Nanobody substitutions against a Flavobacteriales lipoprotein

The target is a lipoprotein from a Flavobacteriales bacterium, possibly just one domain of it. The binding site is mostly helical. It combines nonpolar residues, including A34, M38, F52, W76, L80, M81, L84 and M88, with polar ones such as S41, N56, T60, R77, K85 and, in a loop, S44.

Target sequence: MKLLKTLCMLVILLTACNNIGTKKLTPYDAAQQACECMKLSKDSSEDGVQSFKDCNTKTTDMISEYKDDPEWMGKWREELMKILKDCMSE

Starting nanobody: QVQLVESGGGLVRPGGSLRLSCAASGSNFILVGNGWYRQAPGKQRELVARIILMVDTNYADSVKGRFTISRDNAKNAVYLQMNSLKPEDTAVYYCNAMEIGEGIEQYWGQGTQVTVSS

In silico complex, binder last:
Amino acid sequence: MKLLKTLCMLVILLTACNNIGTKKLTPYDAAQQACECMKLSKDSSEDGVQSFKDCNTKTTDMISEYKDDPEWMGKWREELMKILKDCMSE
Amino acid sequence: QVQLVESGGGLVRPGGSLRLSCAASGSNFILVGNGWYRQAPGKQRELVARIILMVDTNYADSVKGRFTISRDNAKNAVYLQMNSLKPEDTAVYYCNAMEIGEGIEQYWGQGTQVTVSS
């Protein structure tokens, strides 16, 4: 409870203290997160398959609050498609 | 909701060939890739072959040079050509699809049995 309470207060302070510099999760940032997950897709071992799945679940959770915003979701998908090939090249 | 249906499995002698097919329906999102996985009795499911954006292929070491994954976008289908089959290729083969939708979504078929035996 202490750690969770402290984390919530830090997040609130960051967003409240700098509204001009406050940045919502952008479609670009979400695409970069998904890209990091795609880099894990090259590991065909059992651990690699699990890590890829867990990373993709985290990405889905991050963007879940935007699921009812078609413009945001469309931009997110577009940004990911622009970089996806590079994400797989490693 | 994506539905995946595998076909083309069966019994084949060592050195033989099989072609697995996976038909997809119900897709509403951007397809990123397809894969074939397999699971032998008493073993964990393993990646066999994956294709991303129709050009970036990846194969398990044990099947390189013998298996080929391919995709037909017009038919919304993915294939696994399996040549020079060995008894150790015996497994249930599962089709996988990965889409960009309300997140990164993966879908699985019910599997098709491949048995390589004399």
């Amino acid at each position: 409870m202490k750690l969770l309470k402290t984390l919530c207060m830090l997040v609130i302070l960051l967003t409240a203290c700098n509204n001009i510099g406050t940045k919502k999760l952008t479609p670009y940032d979400a695409a970069q997160q998904a890209c990091e997950c795609m880099k894990l897709s090259k590991d065909s071992s059992e651990d690699g398959v699990q890590s890829f799945k867990d990373c993709n679940t985290k990405t889905t959770d991050m963007i879940s609050e935007y699921k009812d915003d078609p413009e945001w979701m469309g931009k997110w998908r577009e940004e990911l498609m622009k970089i996806l090939k590079d994400c797989m090249s490693e | 909701q994506v539905q995946l249906v595998e076909s083309g499995g069966g019994l084949v002698r060592p050195g033989g060939s099989l072609r697995l097919s996976c038909a997809a329906s119900g897709s509403n999102f951007i397809l990123v890739g397809n894969g074939w996985y397999r699971q032998a009795p008493g073993k964990q499911r393993e990646l066999v072959a994956r294709i991303i954006l129709m050009v970036d292929t990846n194969y398990a070491d044990s099947v390189k040079g013998r298996f080929t994954i391919s995709r037909d976008n017009a038919k919304n289908a993915v294939y696994l050509q399996m040549n020079s089959l060995k008894p150790e290729d015996t497994a249930v083969y599962y089709c996988n699809a990965m889409e960009i939708g309300e997140g990164i979504e993966q879908y699985w078929g019910q599997g098709t049995q491949v048995t390589v035996s004399s």

Residues are numbered sequentially along each chain, with no antibody numbering scheme. Every structure and binding verdict here comes from computation, not experiment. Each mutant is made from, and compared with, the incumbent, meaning the best design so far.

1. The first mutant changes I to S at position 100 and G to K at position 101, both in CDR3. Binder I100 packs against target W76, R77 and L80, while the backbone of G101 hydrogen-bonds to R77. Computed binding goes down, and no reliable pose emerges. Serine gives up nonpolar bulk and lysine brings positive charge near an arginine, so either could be responsible.

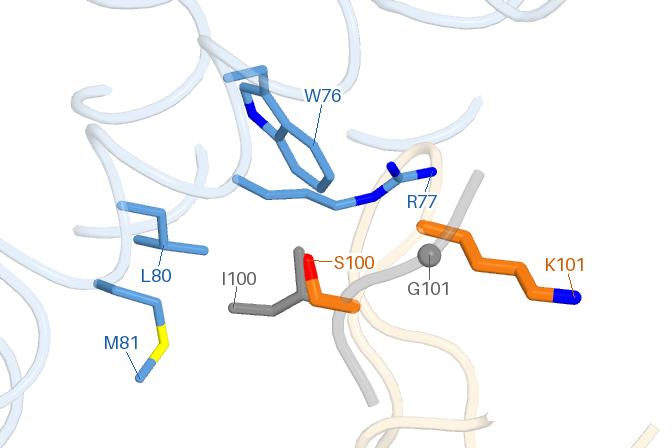
I100S and G101K overlaid on the incumbent's pose near target W76, R77, L80 and M81, with old side chains gray, new ones orange and target residues blue. The close-ups each come from a single predicted structure, whose polar contacts are dashed; a bond that most other predictions lack is treated as absent in the text.

2. Next comes I to P at position 104. This CDR3 isoleucine lies against target A34, M38, N56 and W76, and its backbone hydrogen-bonds to T60. The mutant is inferior by the score and cannot be placed with confidence. Proline probably fills the space poorly, and its ring restricts the backbone.

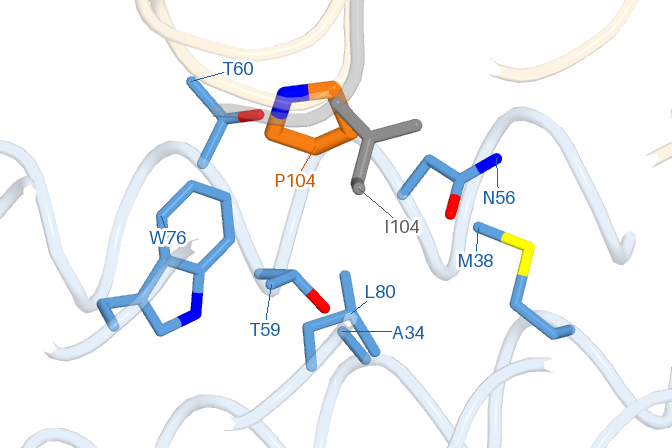
I104P overlaid on the incumbent's pose, near target A34, M38, T60 and W76.

3. The same site takes I to L at position 104, replacing the side chain that touches target A34, M38, N56 and W76. By the model, this mutant is less likely to bind, and its pose is uncertain. Leucine is just as large and similarly nonpolar but branches farther from the backbone, which suggests that shape matters here.

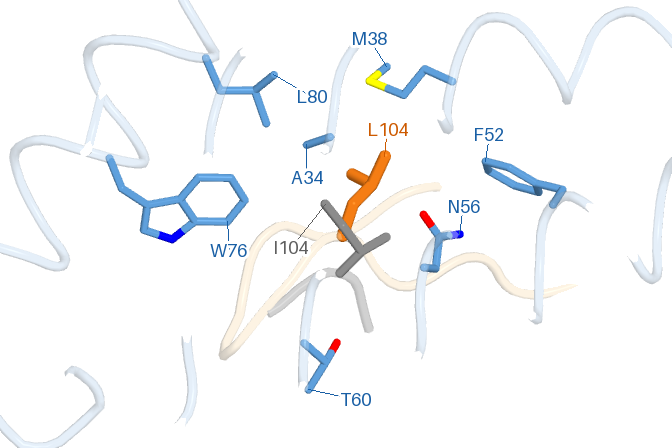
I104L with target A34, M38, F52, N56 and W76.

4. This mutant pairs L to Y at position 53, in CDR2, with G to K at position 101. Binder L53 rests on target L84 and K85, and G101 makes its backbone bond to R77. Computed binding goes down, with no dependable pose. The lysine is common to this mutant and the first, making it a suspect, but the bulky tyrosine could also interfere.

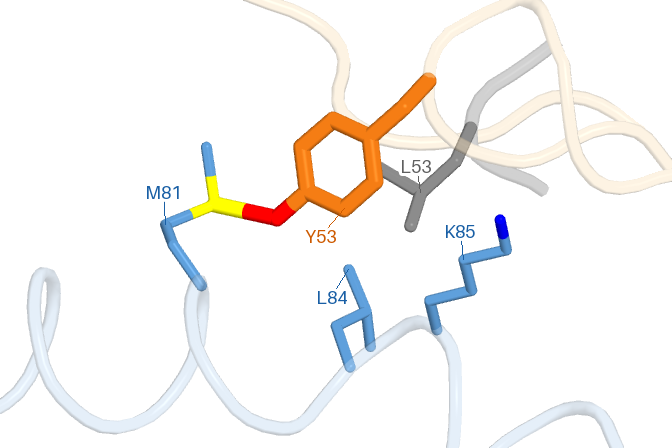
L53Y beside target M81, L84 and K85.

5. The substitution is E to G at position 102, where the CDR3 glutamate only grazes target T60, I63, M73 and R77. The result is inferior by the score, and the model finds no convincing placement. Such light contacts hardly explain the loss. Perhaps negative charge near target R77 helps, or glycine leaves the loop too flexible.

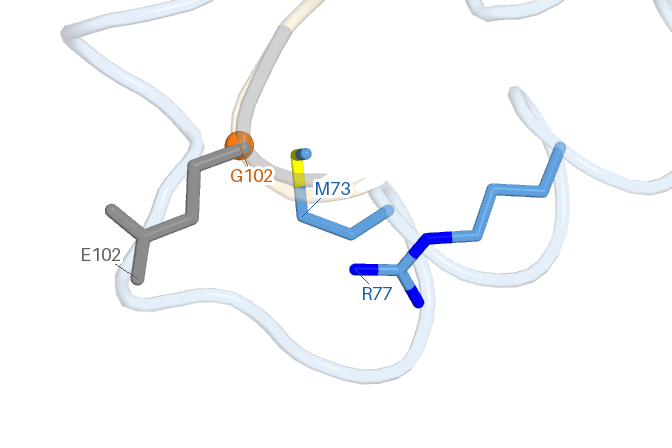
E102G near target M73 and R77.

6. In CDR1, I to L at position 30 alters a residue that packs against target M81. Computed binding stays about level. Leucine keeps the contact, so this spot appears indifferent to where the side chain branches. The starting design remains the incumbent.

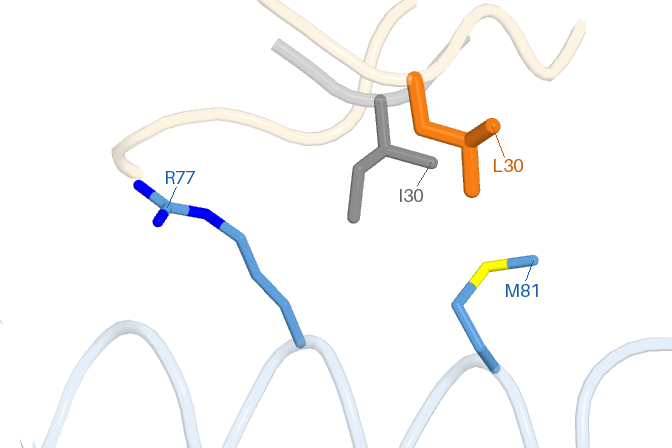
I30L beside target R77 and M81.

7. Now R to E at position 50 reverses the charge of a CDR2 residue that hydrogen-bonds to the backbone of target S41. The model rates the mutant less likely to bind and offers no trustworthy pose. Arginine can donate a hydrogen bond to a backbone carbonyl, whereas charged glutamate cannot, a plausible reason for the decline.

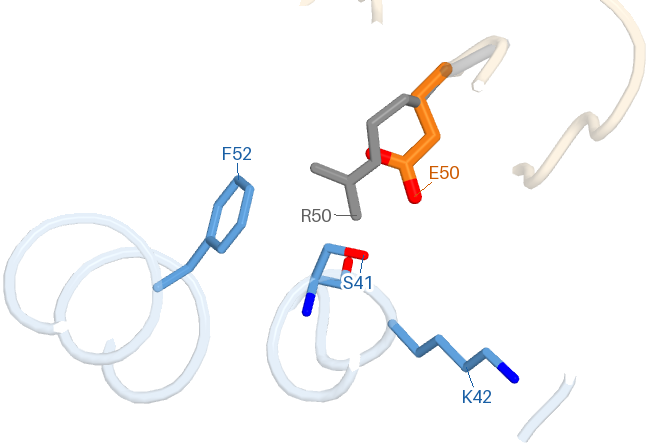
R50E overlaid on the incumbent's pose, near target S41, K42 and F52.

8. Late in CDR3, Q to M at position 106 replaces a glutamine that just brushes target N56. Computed binding goes up, and this mutant becomes the incumbent. Binder M106 packs against target F52. A flexible, nonpolar side chain likely suits that aromatic ring better than an amide does.

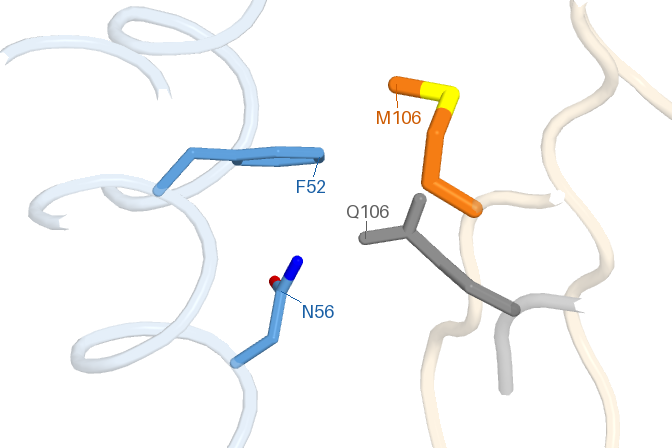
Q106M with target F52 and N56.

9. Two substitutions come together, M to G at position 54 and E to D at position 102. Binder M54, in CDR2, has no steady contact, while E102 in the current incumbent lies against target K67. The pair is superior by the score, and both are carried forward. G54 still makes no lasting contact, but D102 forms a salt bridge with target R77. The shorter acid may position its charge better, although neither substitution is tested alone.

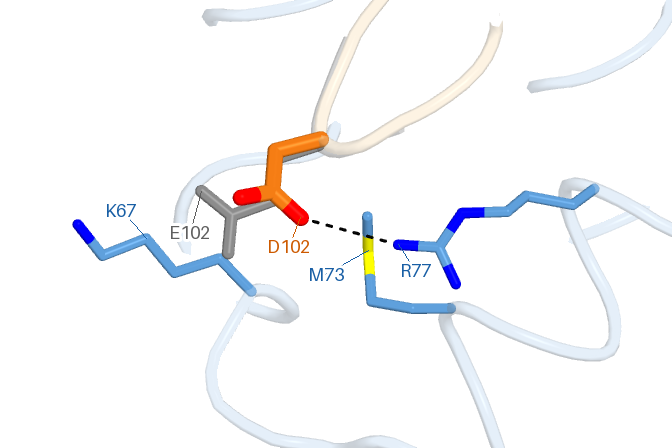
E102D among target K67, M73 and R77.

10. This mutant combines F to N at position 29 with I to H at position 104. Binder F29, in CDR1, packs on target R77, and I104 on A34, M38 and N56. Computed binding goes down sharply, and no credible pose remains. Both substitutions put polar groups where nonpolar ones were packing. Histidine is suspect given the earlier results at 104, but its share cannot be separated.

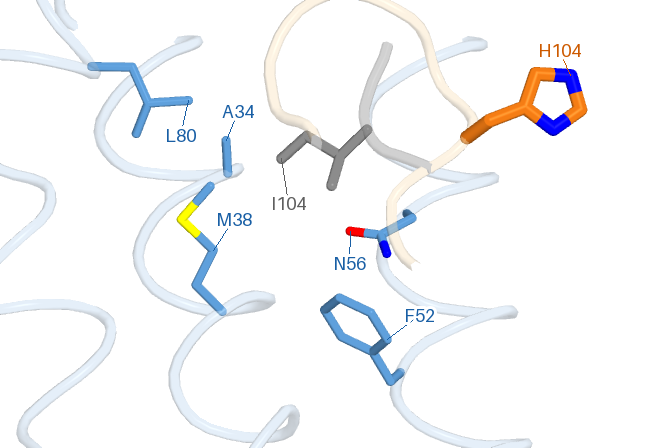
I104H overlaid on the incumbent's pose, near target A34, M38, F52 and N56.

11. A single substitution, F to W at position 29, enlarges the ring lying against target R77. By the score, little changes, and the incumbent stays. Tryptophan keeps that contact, and binder E46 gains a backbone hydrogen bond to target S44. Either aromatic face seems adequate beside the arginine.

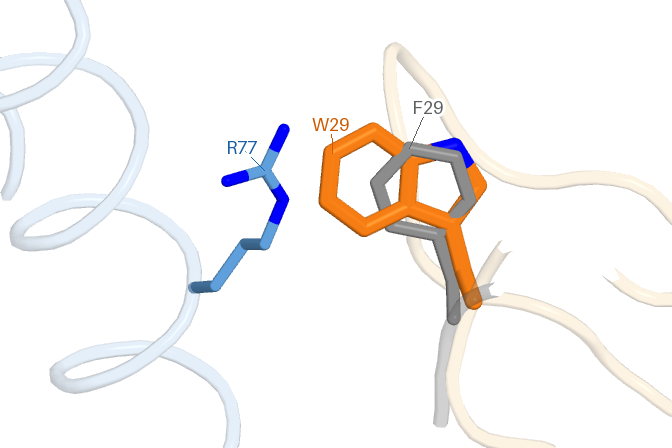
F29W against target R77.

12. With M to L at position 98, the change falls on a CDR3 residue touching target M38, F52 and M88. The mutant is about as likely to bind, by the model, and is not kept. Leucine reaches the same partners. Nearby, binder I100 trades target M38 for L84, and I104 picks up W76. This patch apparently accepts either medium-sized nonpolar side chain.

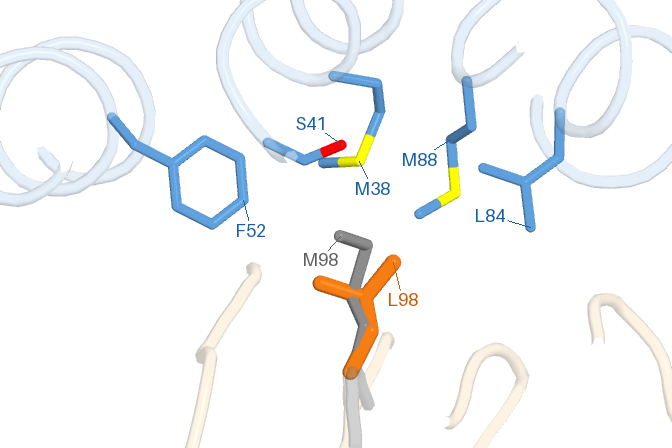
L98 in place of M98, with target M38, F52, L84 and M88.

13. The next substitution is I to T at position 30, where the isoleucine now only skims target M81. Computed binding is essentially unchanged, so the incumbent stands. Threonine makes no steady contact, and binder M98 loses its packing on target F52. Together with the leucine result, this suggests that position 30 contributes little.

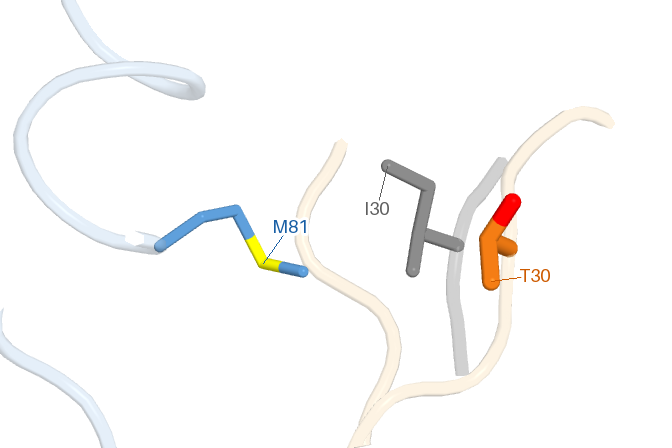
I30T near target M81.

14. CDR2 receives I to V at position 52 and D to G at position 56. Binder I52 packs on target L84 and M88, and D56 both packs and forms a salt bridge with target K85. The mutant is superior by the score and takes over as incumbent. V52 keeps the same partners, while G56 has no steady contact. Binder V55 gains target K85, I104 gains W76, and L53 loses L84. The smaller residues may let the loop settle differently, offsetting the lost salt bridge, but neither can be credited alone.

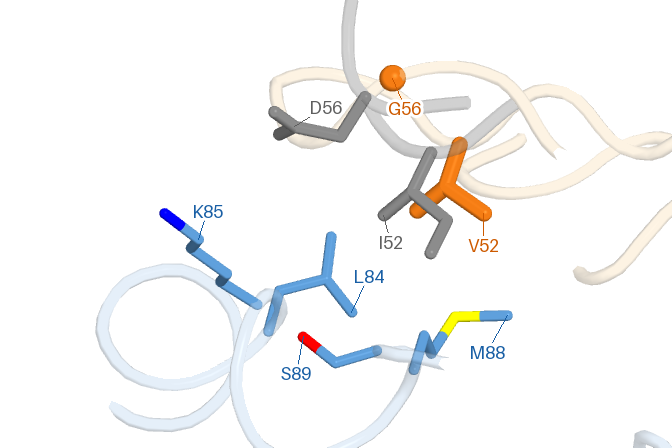
I52V and D56G near target L84, K85, M88 and S89.

15. Here E to P at position 105 replaces a CDR3 residue with no stable target contact. By the model, the mutant is more likely to bind, and it is the new incumbent. Proline itself scarcely reaches target N56, but binder I100 adds packing on M81, and I104 on C37 and F52. The ring may hold the loop in a shape that seats these neighbours better.

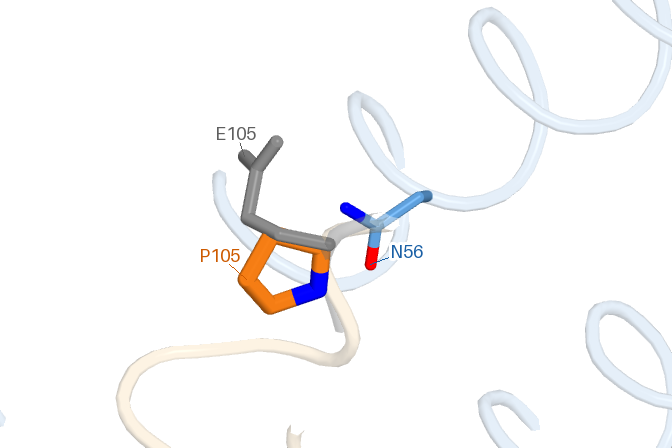
E105P beside target N56.

16. The substitution G to M at position 103 adds a side chain where CDR3 lightly touches target N56, T60, I63 and W76. The mutant is far inferior by the score, with no well-defined pose. There may be no room for methionine, or the loop may need backbone angles that only glycine adopts easily.

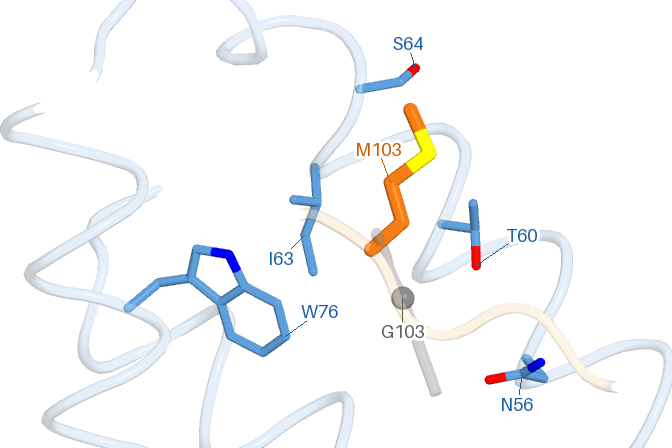
G103M among target N56, T60, I63, S64 and W76.

17. In CDR2, V to T at position 55 swaps a methyl for a hydroxyl on a residue that packs against target K85. Computed binding goes down. Threonine still touches K85, but binder F29 loses its contact with target R77. The lysine's hydrocarbon stem may prefer a nonpolar partner, though the contacts give no clear explanation.

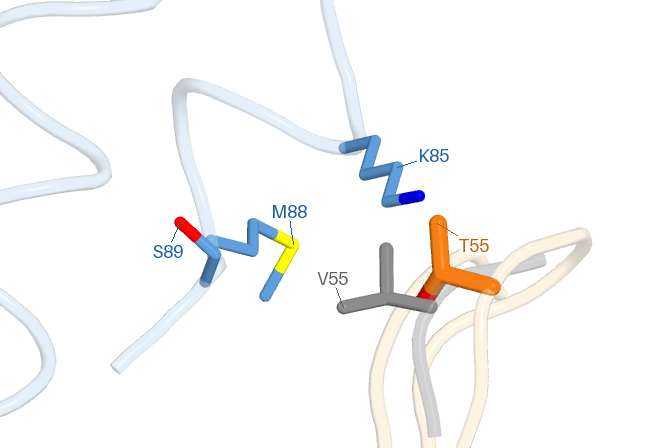
V55T with target K85, M88 and S89.

18. This mutant joins V to T at position 55 with E to T at position 99. Binder V55 leans on target K85, while E99, in CDR3, has no consistent contact. The model finds it much less likely to bind and cannot settle on a pose. Since the drop exceeds that for T55 alone, the substitution at 99 seems to add harm, perhaps by disturbing the loop's shape.

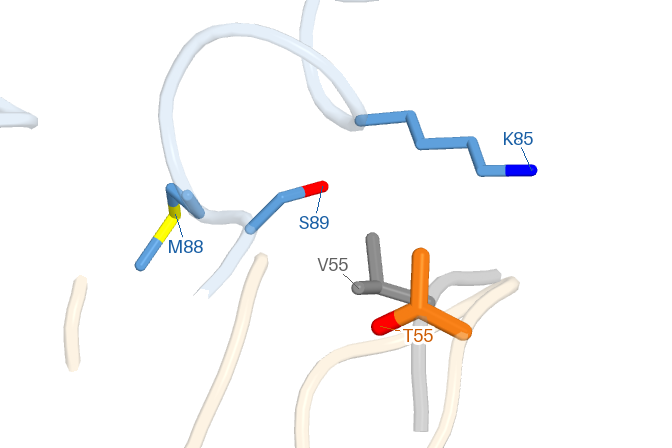
V55T overlaid on the incumbent's pose, near target K85, M88 and S89.

The best design overall is mutant 15, which carries V52, G54, G56, D102, P105 and M106. It is far superior to the start by the score, and its interface is predicted with confidence.

Final nanobody: QVQLVESGGGLVRPGGSLRLSCAASGSNFILVGNGWYRQAPGKQRELVARIVLGVGTNYADSVKGRFTISRDNAKNAVYLQMNSLKPEDTAVYYCNAMEIGDGIPMYWGQGTQVTVSS

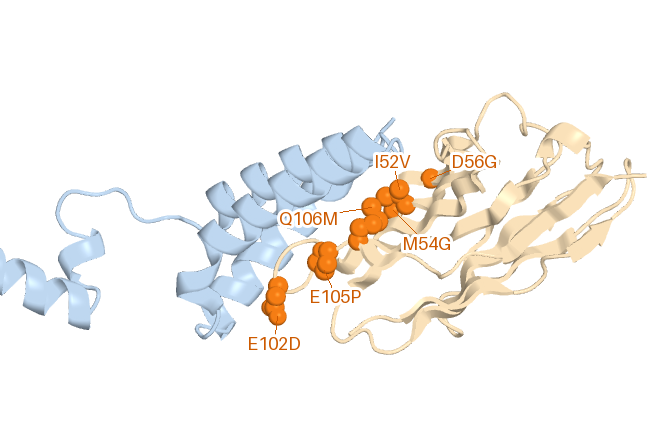
The final complex, with the target pale blue, the binder pale orange and side chains that differ from the start as orange spheres.

Against this target, the predictions favor a nonpolar CDR3 surface. Binder I104 packs on target A34, C37, M38, F52 and N56, and isoleucine outperforms each replacement tried. Binder I100 covers target M38, W76, R77, L80 and M81. Methionine or leucine serves at 98, and methionine at 106 adds packing on target F52. Glycine at 103 and proline at 105 seem to support the loop's shape.

Target R77 is met by an aromatic ring at binder position 29, the backbone of G101 and an acid at 102. Binder R50 hydrogen-bonds to target S41, and the framework contacts S44. The favored CDR2 has valines at 52 and 55, against target M88 and K85 respectively, and glycines at 54 and 56, though only V55 is tested singly among these. Binder position 30 is tolerant.

The predictions argue against reshaping binder position 104, adding bulk at 103, removing the acid at 102, reversing the charge at 50 or placing threonine at 55. Lysine at 101, serine at 100, tyrosine at 53, asparagine at 29 and threonine at 99 also deserve caution, although each appears only alongside another substitution.